The binder, an antibody Fv, covers a surface of the ethanolamine utilization protein EutQ from Pseudomonadota where β-strands rich in aromatic residues meet several loops and a short helical segment. Its light chain lies mainly over the strands and the helix, and its heavy chain over the adjoining loops and the same helix. All structures and outcomes described here are computational predictions, not measurements.

Target sequence: MSVVVHFKSSDRVFEPYGESSDKASISRLVGPGLSKSMGAGVARFDGCSIAWTVLYDELIVTLEGTFRLRVGDAVHECAPGDVLWIPAHTPLHYEGDGATVFYALSPVDWRQRAERADNG

Starting design: VH: QVQLVQSGAEVKKPGSSVKVSCKASGGTFSNLNIHWVRQAPGQGLEWMGIIDIRVGRPYYNQRFKGRVTITADESTSTAYMELSSLRSEDTAVYYCARLYDPYRIRDNGDVWGQGTLVTVSS VL: DIVMTQTPLSLSVTPGQPASISCRSSQSLFDFFVFNSLHWYLQKPGQSPQLLIYEISKRASGVPDRFSGSGSGTDFTLKISRVEAEDVGVYYCMQDLLAPYTFGQGTKLEIK

Predicted structure:
Amino acid sequence: MSVVVHFKSSDRVFEPYGESSDKASISRLVGPGLSKSMGAGVARFDGCSIAWTVLYDELIVTLEGTFRLRVGDAVHECAPGDVLWIPAHTPLHYEGDGATVFYALSPVDWRQRAERADNG
Amino acid sequence: QVQLVQSGAEVKKPGSSVKVSCKASGGTFSNLNIHWVRQAPGQGLEWMGIIDIRVGRPYYNQRFKGRVTITADESTSTAYMELSSLRSEDTAVYYCARLYDPYRIRDNGDVWGQGTLVTVSS
Amino acid sequence: DIVMTQTPLSLSVTPGQPASISCRSSQSLFDFFVFNSLHWYLQKPGQSPQLLIYEISKRASGVPDRFSGSGSGTDFTLKISRVEAEDVGVYYCMQDLLAPYTFGQGTKLEIK
């Protein structure tokens, strides 16, 4: 049974990405344990450049600081309030200077999709 | 706190099917993801699939496509794995498990069933 | 499929001496929006597997601090600073970044 969940900012706990907790961190809020369709959370980037190719569609809203998304030679520099749409299969780098962002993604089960059964 | 108890050992002939049960207790069954992992004698661990109990959605290792069916019955808090068209190389211990789930805040451990030996021989 | 390759496959250690087990993945396991998707399991003789190290370096509940994990990208290591008799069993690395989830071949640890 699904209910509304209130994620208060005062309760937020960030977990470091990799071994360097002062450069990037993430607080995962909505995942496959809560939603059938979307994931969401809050991330921080400060003095890092993190390579990834997204396997989902992603929206990113900058909340604090300067967020940068590097896509090939292009750099999208975002101030608080700016929104980025990132389609699946985009190779990129996440970067920032004191950046805090909200992200949402779909589908939430992207890790399992190659093994998905149609009988469920 | 969650416990997983599996059905007993089975001896099967080639070409038949086996259905292994995995009964959960000590938690909220509908919040579990139940994995199935097998281990042939003297061999390593092989992931077979997972069921998301809340939505009733299974995901299978493509290696077993068409032969494995993973289901759950919320009324009995029991998950099932059925493997069809059995061959001698399917002889293995079959485990159900609730594996580590990073979306949980409190308990980041895992829970394994005791294993079910399935022997396929003529 | 992501292939996990362990070395060595067998290790014989004098009690009190260190041990090190390597695990290599066929592609990077680092993904920002997913947890560090490399875990270590121990299967003691006659038992079900049990989680030892999760997310590369975090010890599961009740695991002694003589166990440590490290690594990045495709190369990961489990270390035991001083092997004890209770550490006997088969050690597996495992990835859960992308299905099918896969285990290494296993490393059997024995006491000399």

Binder residues carry the prefix H: or L: for the heavy or light chain and are numbered sequentially along each chain, not by an antibody scheme. Residues without a prefix belong to EutQ. Each mutant is made from and compared with the reference, the best design so far, which is initially the starting design.

## Mutant 1: H:Y59Q

H:Y59Q, in CDR-H2, is computed to be strongly unfavorable. The tyrosine hydrogen-bonds to Asp109 and rests against that residue, Gln112 and Arg116. The mutant cannot be placed reliably on the target, so what glutamine does there is unknown, and the tyrosine stays.

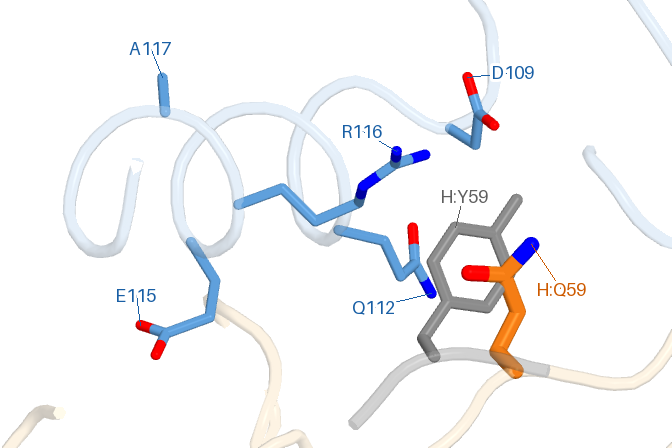
H:Y59Q, with the old side chain in gray, the new one in orange, and target residues including Asp109, Gln112 and Arg116 in blue. These views use one predicted model apiece and draw its polar contacts as dashes; the discussion ignores those that don't recur across predictions.

## Mutant 2: H:Y103I

In CDR-H3, H:Y103I is computed to be unfavorable and is not kept. The tyrosine lies against Arg28, Gly31 and Pro32. A flat ring may cover this stretch better than a branched aliphatic group, although the mutant's structure is too uncertain to confirm this.

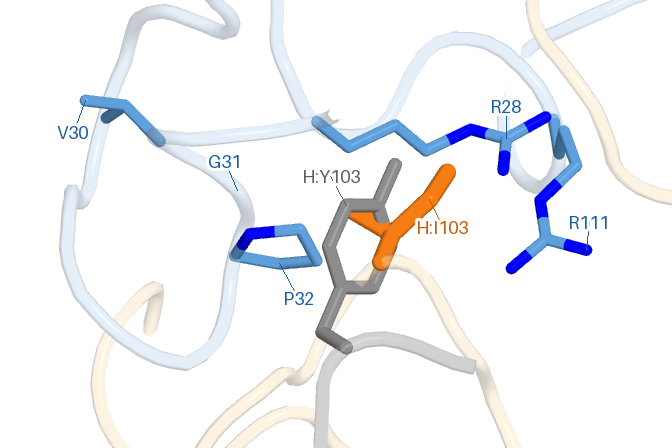
H:Y103I beside Arg28, Val30, Gly31 and Pro32.

## Mutant 3: L:L97W

The CDR-L3 mutation L:L97W is computed to be neutral. The hydrogen bond to Arg111 uses the backbone and survives the substitution. Tryptophan adds contact with Trp52, while L:Phe32 loses contact with Tyr94, and these effects may cancel. The reference is unchanged.

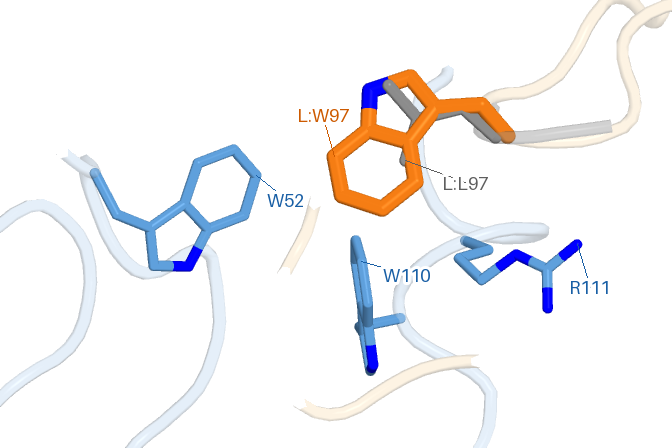
L:L97W with Trp52, Trp110 and Arg111.

## Mutant 4: L:F33H

L:F33H, in CDR-L1, is computed to be favorable and gives the new reference. Phenylalanine sits among Ile26, Tyr56, Glu58 and Tyr103, with a backbone hydrogen bond to Arg28. Histidine preserves that bond and most of the packing, reaches Leu105, and hydrogen-bonds to Tyr56 and Glu58. Nearby, L:Phe35 gains contact with Ser25. The imidazole probably suits this partly polar pocket because it satisfies groups that a phenyl ring can only cover.

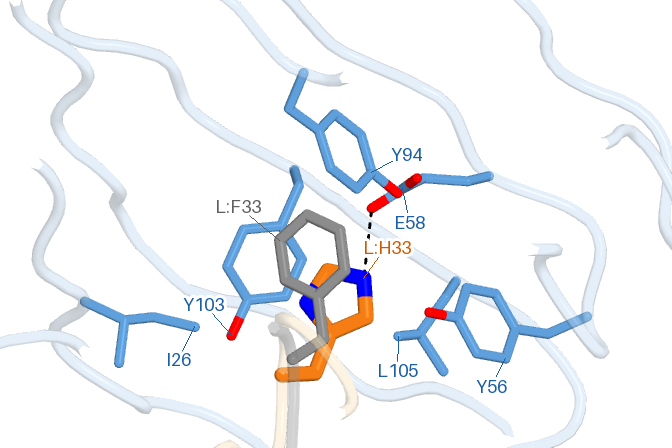
L:F33H among Ile26, Tyr56, Glu58, Tyr103 and Leu105.

## Mutant 5: H:D52Y

A strongly favorable effect is computed for H:D52Y in CDR-H2. Aspartate only grazes Pro32, whereas tyrosine lies against Pro32, Gly33 and Gln112 and hydrogen-bonds to the last. H:Val55 also gains contact with Leu34 and Ser35, and H:Arg57 bonds to the Lys36 backbone, though light-chain contacts with Ser25 and Leu55 are lost. The ring appears to fill a gap between the target's loop and helix. It is carried forward with L:His33.

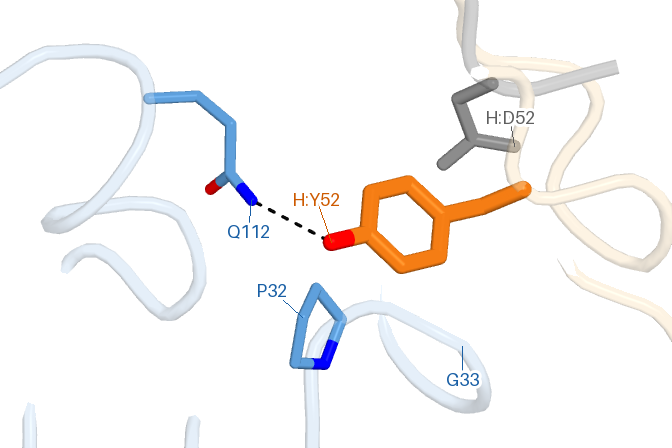
H:D52Y with Pro32, Gly33 and Gln112.

## Mutant 6: H:Y59S

H:Y59S is computed to be unfavorable against this new reference. Serine touches and hydrogen-bonds to Gln112 but gives up the tyrosine's bond and packing with Asp109, and H:Val55 parts from Leu34. The new interactions, including a backbone bond from L:Val34 to Arg28, apparently do not compensate in this background. Tyrosine is retained.

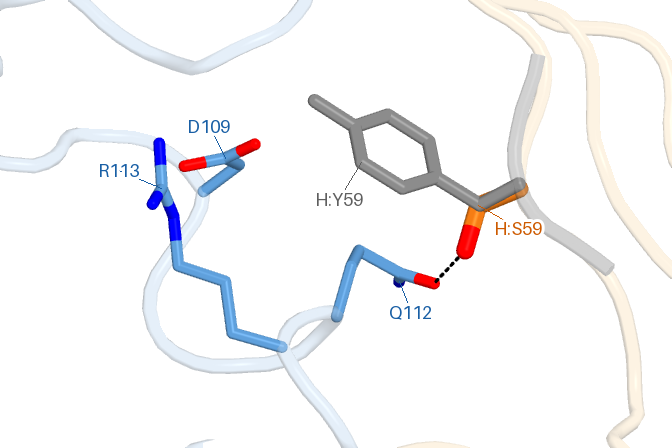
H:Y59S near Asp109, Gln112 and Arg113.

## Mutant 7: L:F32Y

In CDR-L1, L:F32Y is computed to be unfavorable and is set aside. Phenylalanine occupies a largely hydrophobic pocket formed by Tyr17, Ala24, Ile26, Ala43, Phe45 and Ile50, whereas tyrosine contacts only Trp52. Backbone hydrogen bonds from H:Pro102 and L:His33 to Arg28 also disappear. The pocket probably cannot accommodate the added hydroxyl, so the ring leaves and disturbs the surrounding interface.

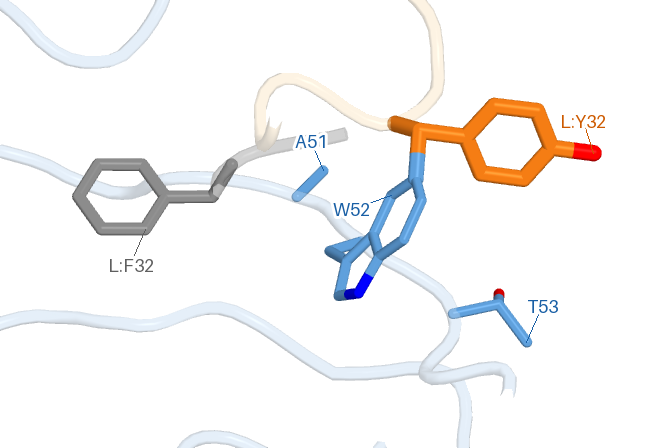
L:F32Y near Ala51, Trp52 and Thr53, with the old binder superimposed on the new pose.

## Mutant 8: H:V55K

The CDR-H2 mutation H:V55K is computed to be highly unfavorable. Valine fits against Leu34, Ser35 and Lys36, and lysine keeps only the contact with Lys36. Poorer packing and the pairing of like charges plausibly outweigh new light-chain backbone bonds to Arg28 and Glu19. The reference keeps valine.

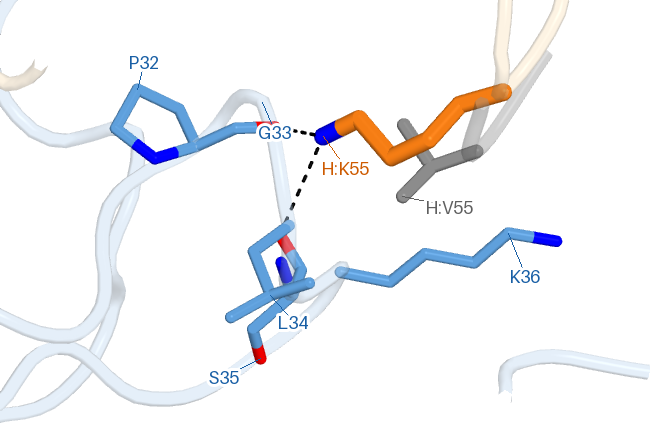
H:V55K beside the target segment from Pro32 to Lys36.

## Mutant 9: H:R54N

No appreciable change is computed for H:R54N, also in CDR-H2. Arginine's contact with Leu34 gives way to a hydrogen bond from asparagine to the Gly33 backbone, and the light chain gains contacts with Trp52 and Leu55. The exchange seems roughly even, and the mutation is not carried forward.

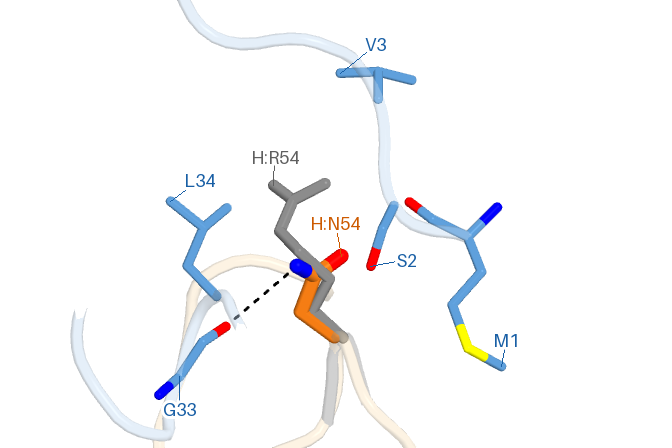
H:R54N with Gly33, Leu34 and the target's N-terminal residues.

## Mutant 10: L:F35G

L:F35G, in CDR-L1, is computed to be strongly favorable and joins the reference. Phenylalanine contacts Glu15, Pro16, Tyr17, Ile26 and Arg28, while glycine merely brushes Arg28. The gains lie with its neighbors: L:Phe30 now meets Trp52, and L:His33 meets Trp52 and Tyr94. Removing the side chain may give the loop the room or backbone freedom to settle more closely against these aromatic residues.

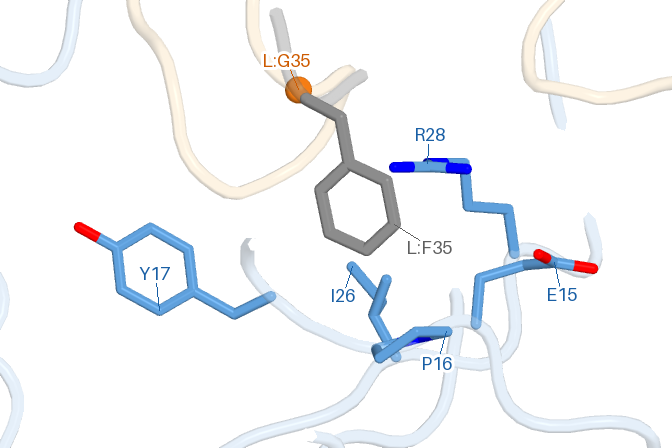
L:F35G with Glu15, Pro16, Tyr17, Ile26 and Arg28.

## Mutant 11: L:G35Q

For L:G35Q, the computed effect is unfavorable. Where glycine makes almost no contact, glutamine hydrogen-bonds to the Pro16 backbone and leans on Tyr17. These added contacts do not explain the result, which may instead reflect a cost to the loop of carrying a side chain here. Glycine stays.

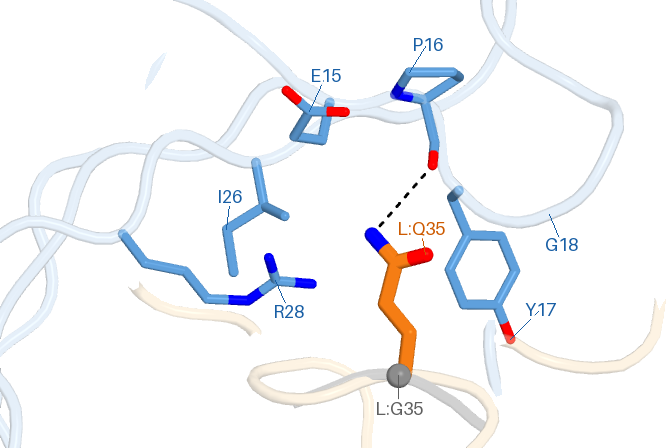
L:G35Q near Pro16, Tyr17, Gly18 and Arg28.

## Mutant 12: L:G35E

L:G35E is computed to be strongly unfavorable, leaving the reference as it is. Unlike glycine, glutamate touches Tyr17 and forms a salt bridge with Arg28. However, L:His33 loses Trp52 and Tyr94, and L:Asp31 loses its packing against Tyr56. The seating of the loop seems to matter more than the new ion pair, and repulsion from nearby Glu15 may add to the cost.

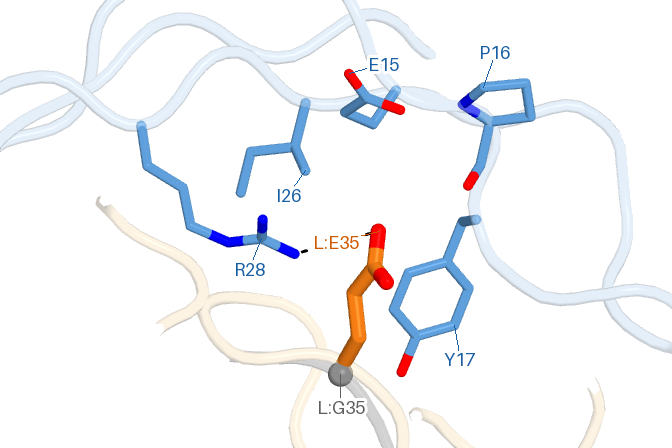
L:G35E beside Glu15, Tyr17 and Arg28.

## Mutant 13: H:Y59N

H:Y59N is computed to be neutral and is not adopted. Asparagine keeps the contact with Gln112 but loses the tyrosine's interactions with Asp109, while H:Arg54 gains contact with Leu34. Neither the ring nor its hydrogen bond therefore appears essential in this reference. The contacts do not explain why asparagine is tolerated when glutamine and serine are not, and each is assessed in a different background.

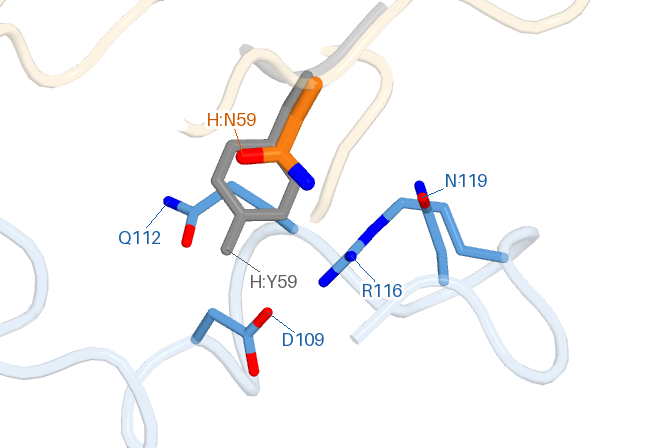
H:Y59N with Asp109, Gln112, Arg116 and Asn119.

## Mutant 14: H:R57S

In CDR-H2, H:R57S is computed to make essentially no difference. Arginine lies along Lys36, hydrogen-bonds to its backbone and forms a salt bridge with Asp109, whereas serine scarcely reaches Lys36. Those interactions may only just repay the cost of desolvating and ordering a long, charged side chain. Arginine remains in the reference.

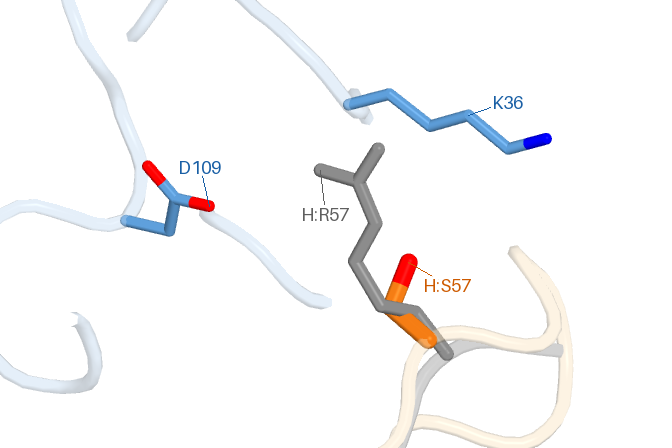
H:R57S with Lys36 and Asp109.

## Mutant 15: H:Y52F

The computed effect of H:Y52F is neutral, and tyrosine is kept. Phenylalanine preserves the packing against Pro32, Gly33 and Gln112 without the hydrogen bond to Gln112. Since only the hydroxyl is removed, the ring probably accounts for most of the advantage over aspartate.

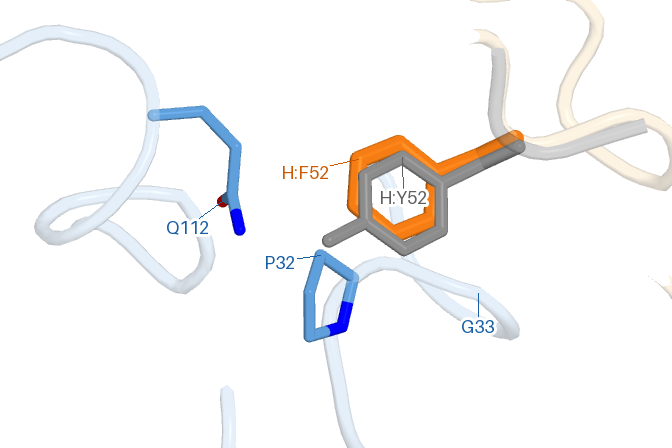
H:Y52F beside Pro32, Gly33 and Gln112.

## The final design and the preferences of EutQ

The best design is L:F33H + H:D52Y + L:F35G. It is computed to be far more favorable than the starting design, and its interface is predicted with confidence.

Final design: VH: QVQLVQSGAEVKKPGSSVKVSCKASGGTFSNLNIHWVRQAPGQGLEWMGIIYIRVGRPYYNQRFKGRVTITADESTSTAYMELSSLRSEDTAVYYCARLYDPYRIRDNGDVWGQGTLVTVSS VL: DIVMTQTPLSLSVTPGQPASISCRSSQSLFDFHVGNSLHWYLQKPGQSPQLLIYEISKRASGVPDRFSGSGSGTDFTLKISRVEAEDVGVYYCMQDLLAPYTFGQGTKLEIK

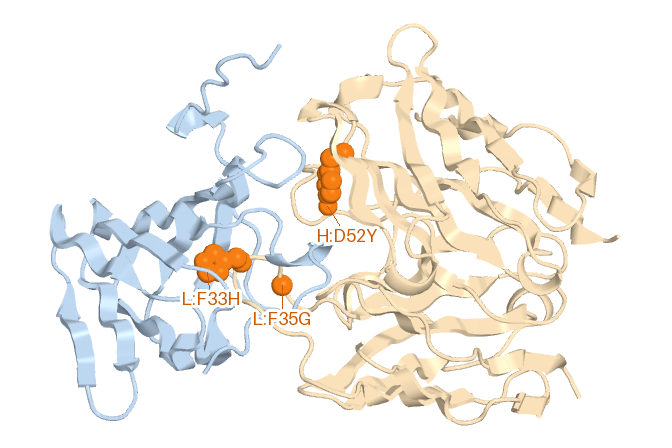
The final complex, with EutQ in pale blue, the binder in pale orange, and side chains that differ from the start as orange spheres.

On the target's strands, the predictions favor a closely seated CDR-L1. Position L:32 is best served by a nonpolar ring, phenylalanine, in the pocket around Ile26, Phe45 and Ile50. Position L:33 favors histidine, which can hydrogen-bond to Tyr56 and Glu58, and L:35 favors glycine over every larger residue examined. Alongside these, L:Asp31 bonds to Trp52 and Tyr56, and CDR-L3 holds the helix through L:Asp96 and L:Ala99 at Arg111 and L:Tyr101 at Gln112, although no mutant tests these binder positions.

Along the target segment from Gly31 to Lys36, the predictions favor aromatic rings at H:52 and H:103 and a compact hydrophobic residue at H:55. Tyrosine is a safe choice at H:59, where replacements give mixed results, while H:54, H:57 and L:97 each tolerate the substitution examined.

The predictions argue against a hydroxyl on the ring at L:32, a positive charge at H:55 beside Lys36, and a bulky or acidic side chain at L:35. Overall, they favor side chains that match their own pocket while letting their neighbors fit, even at the expense of an extra hydrogen bond or salt bridge.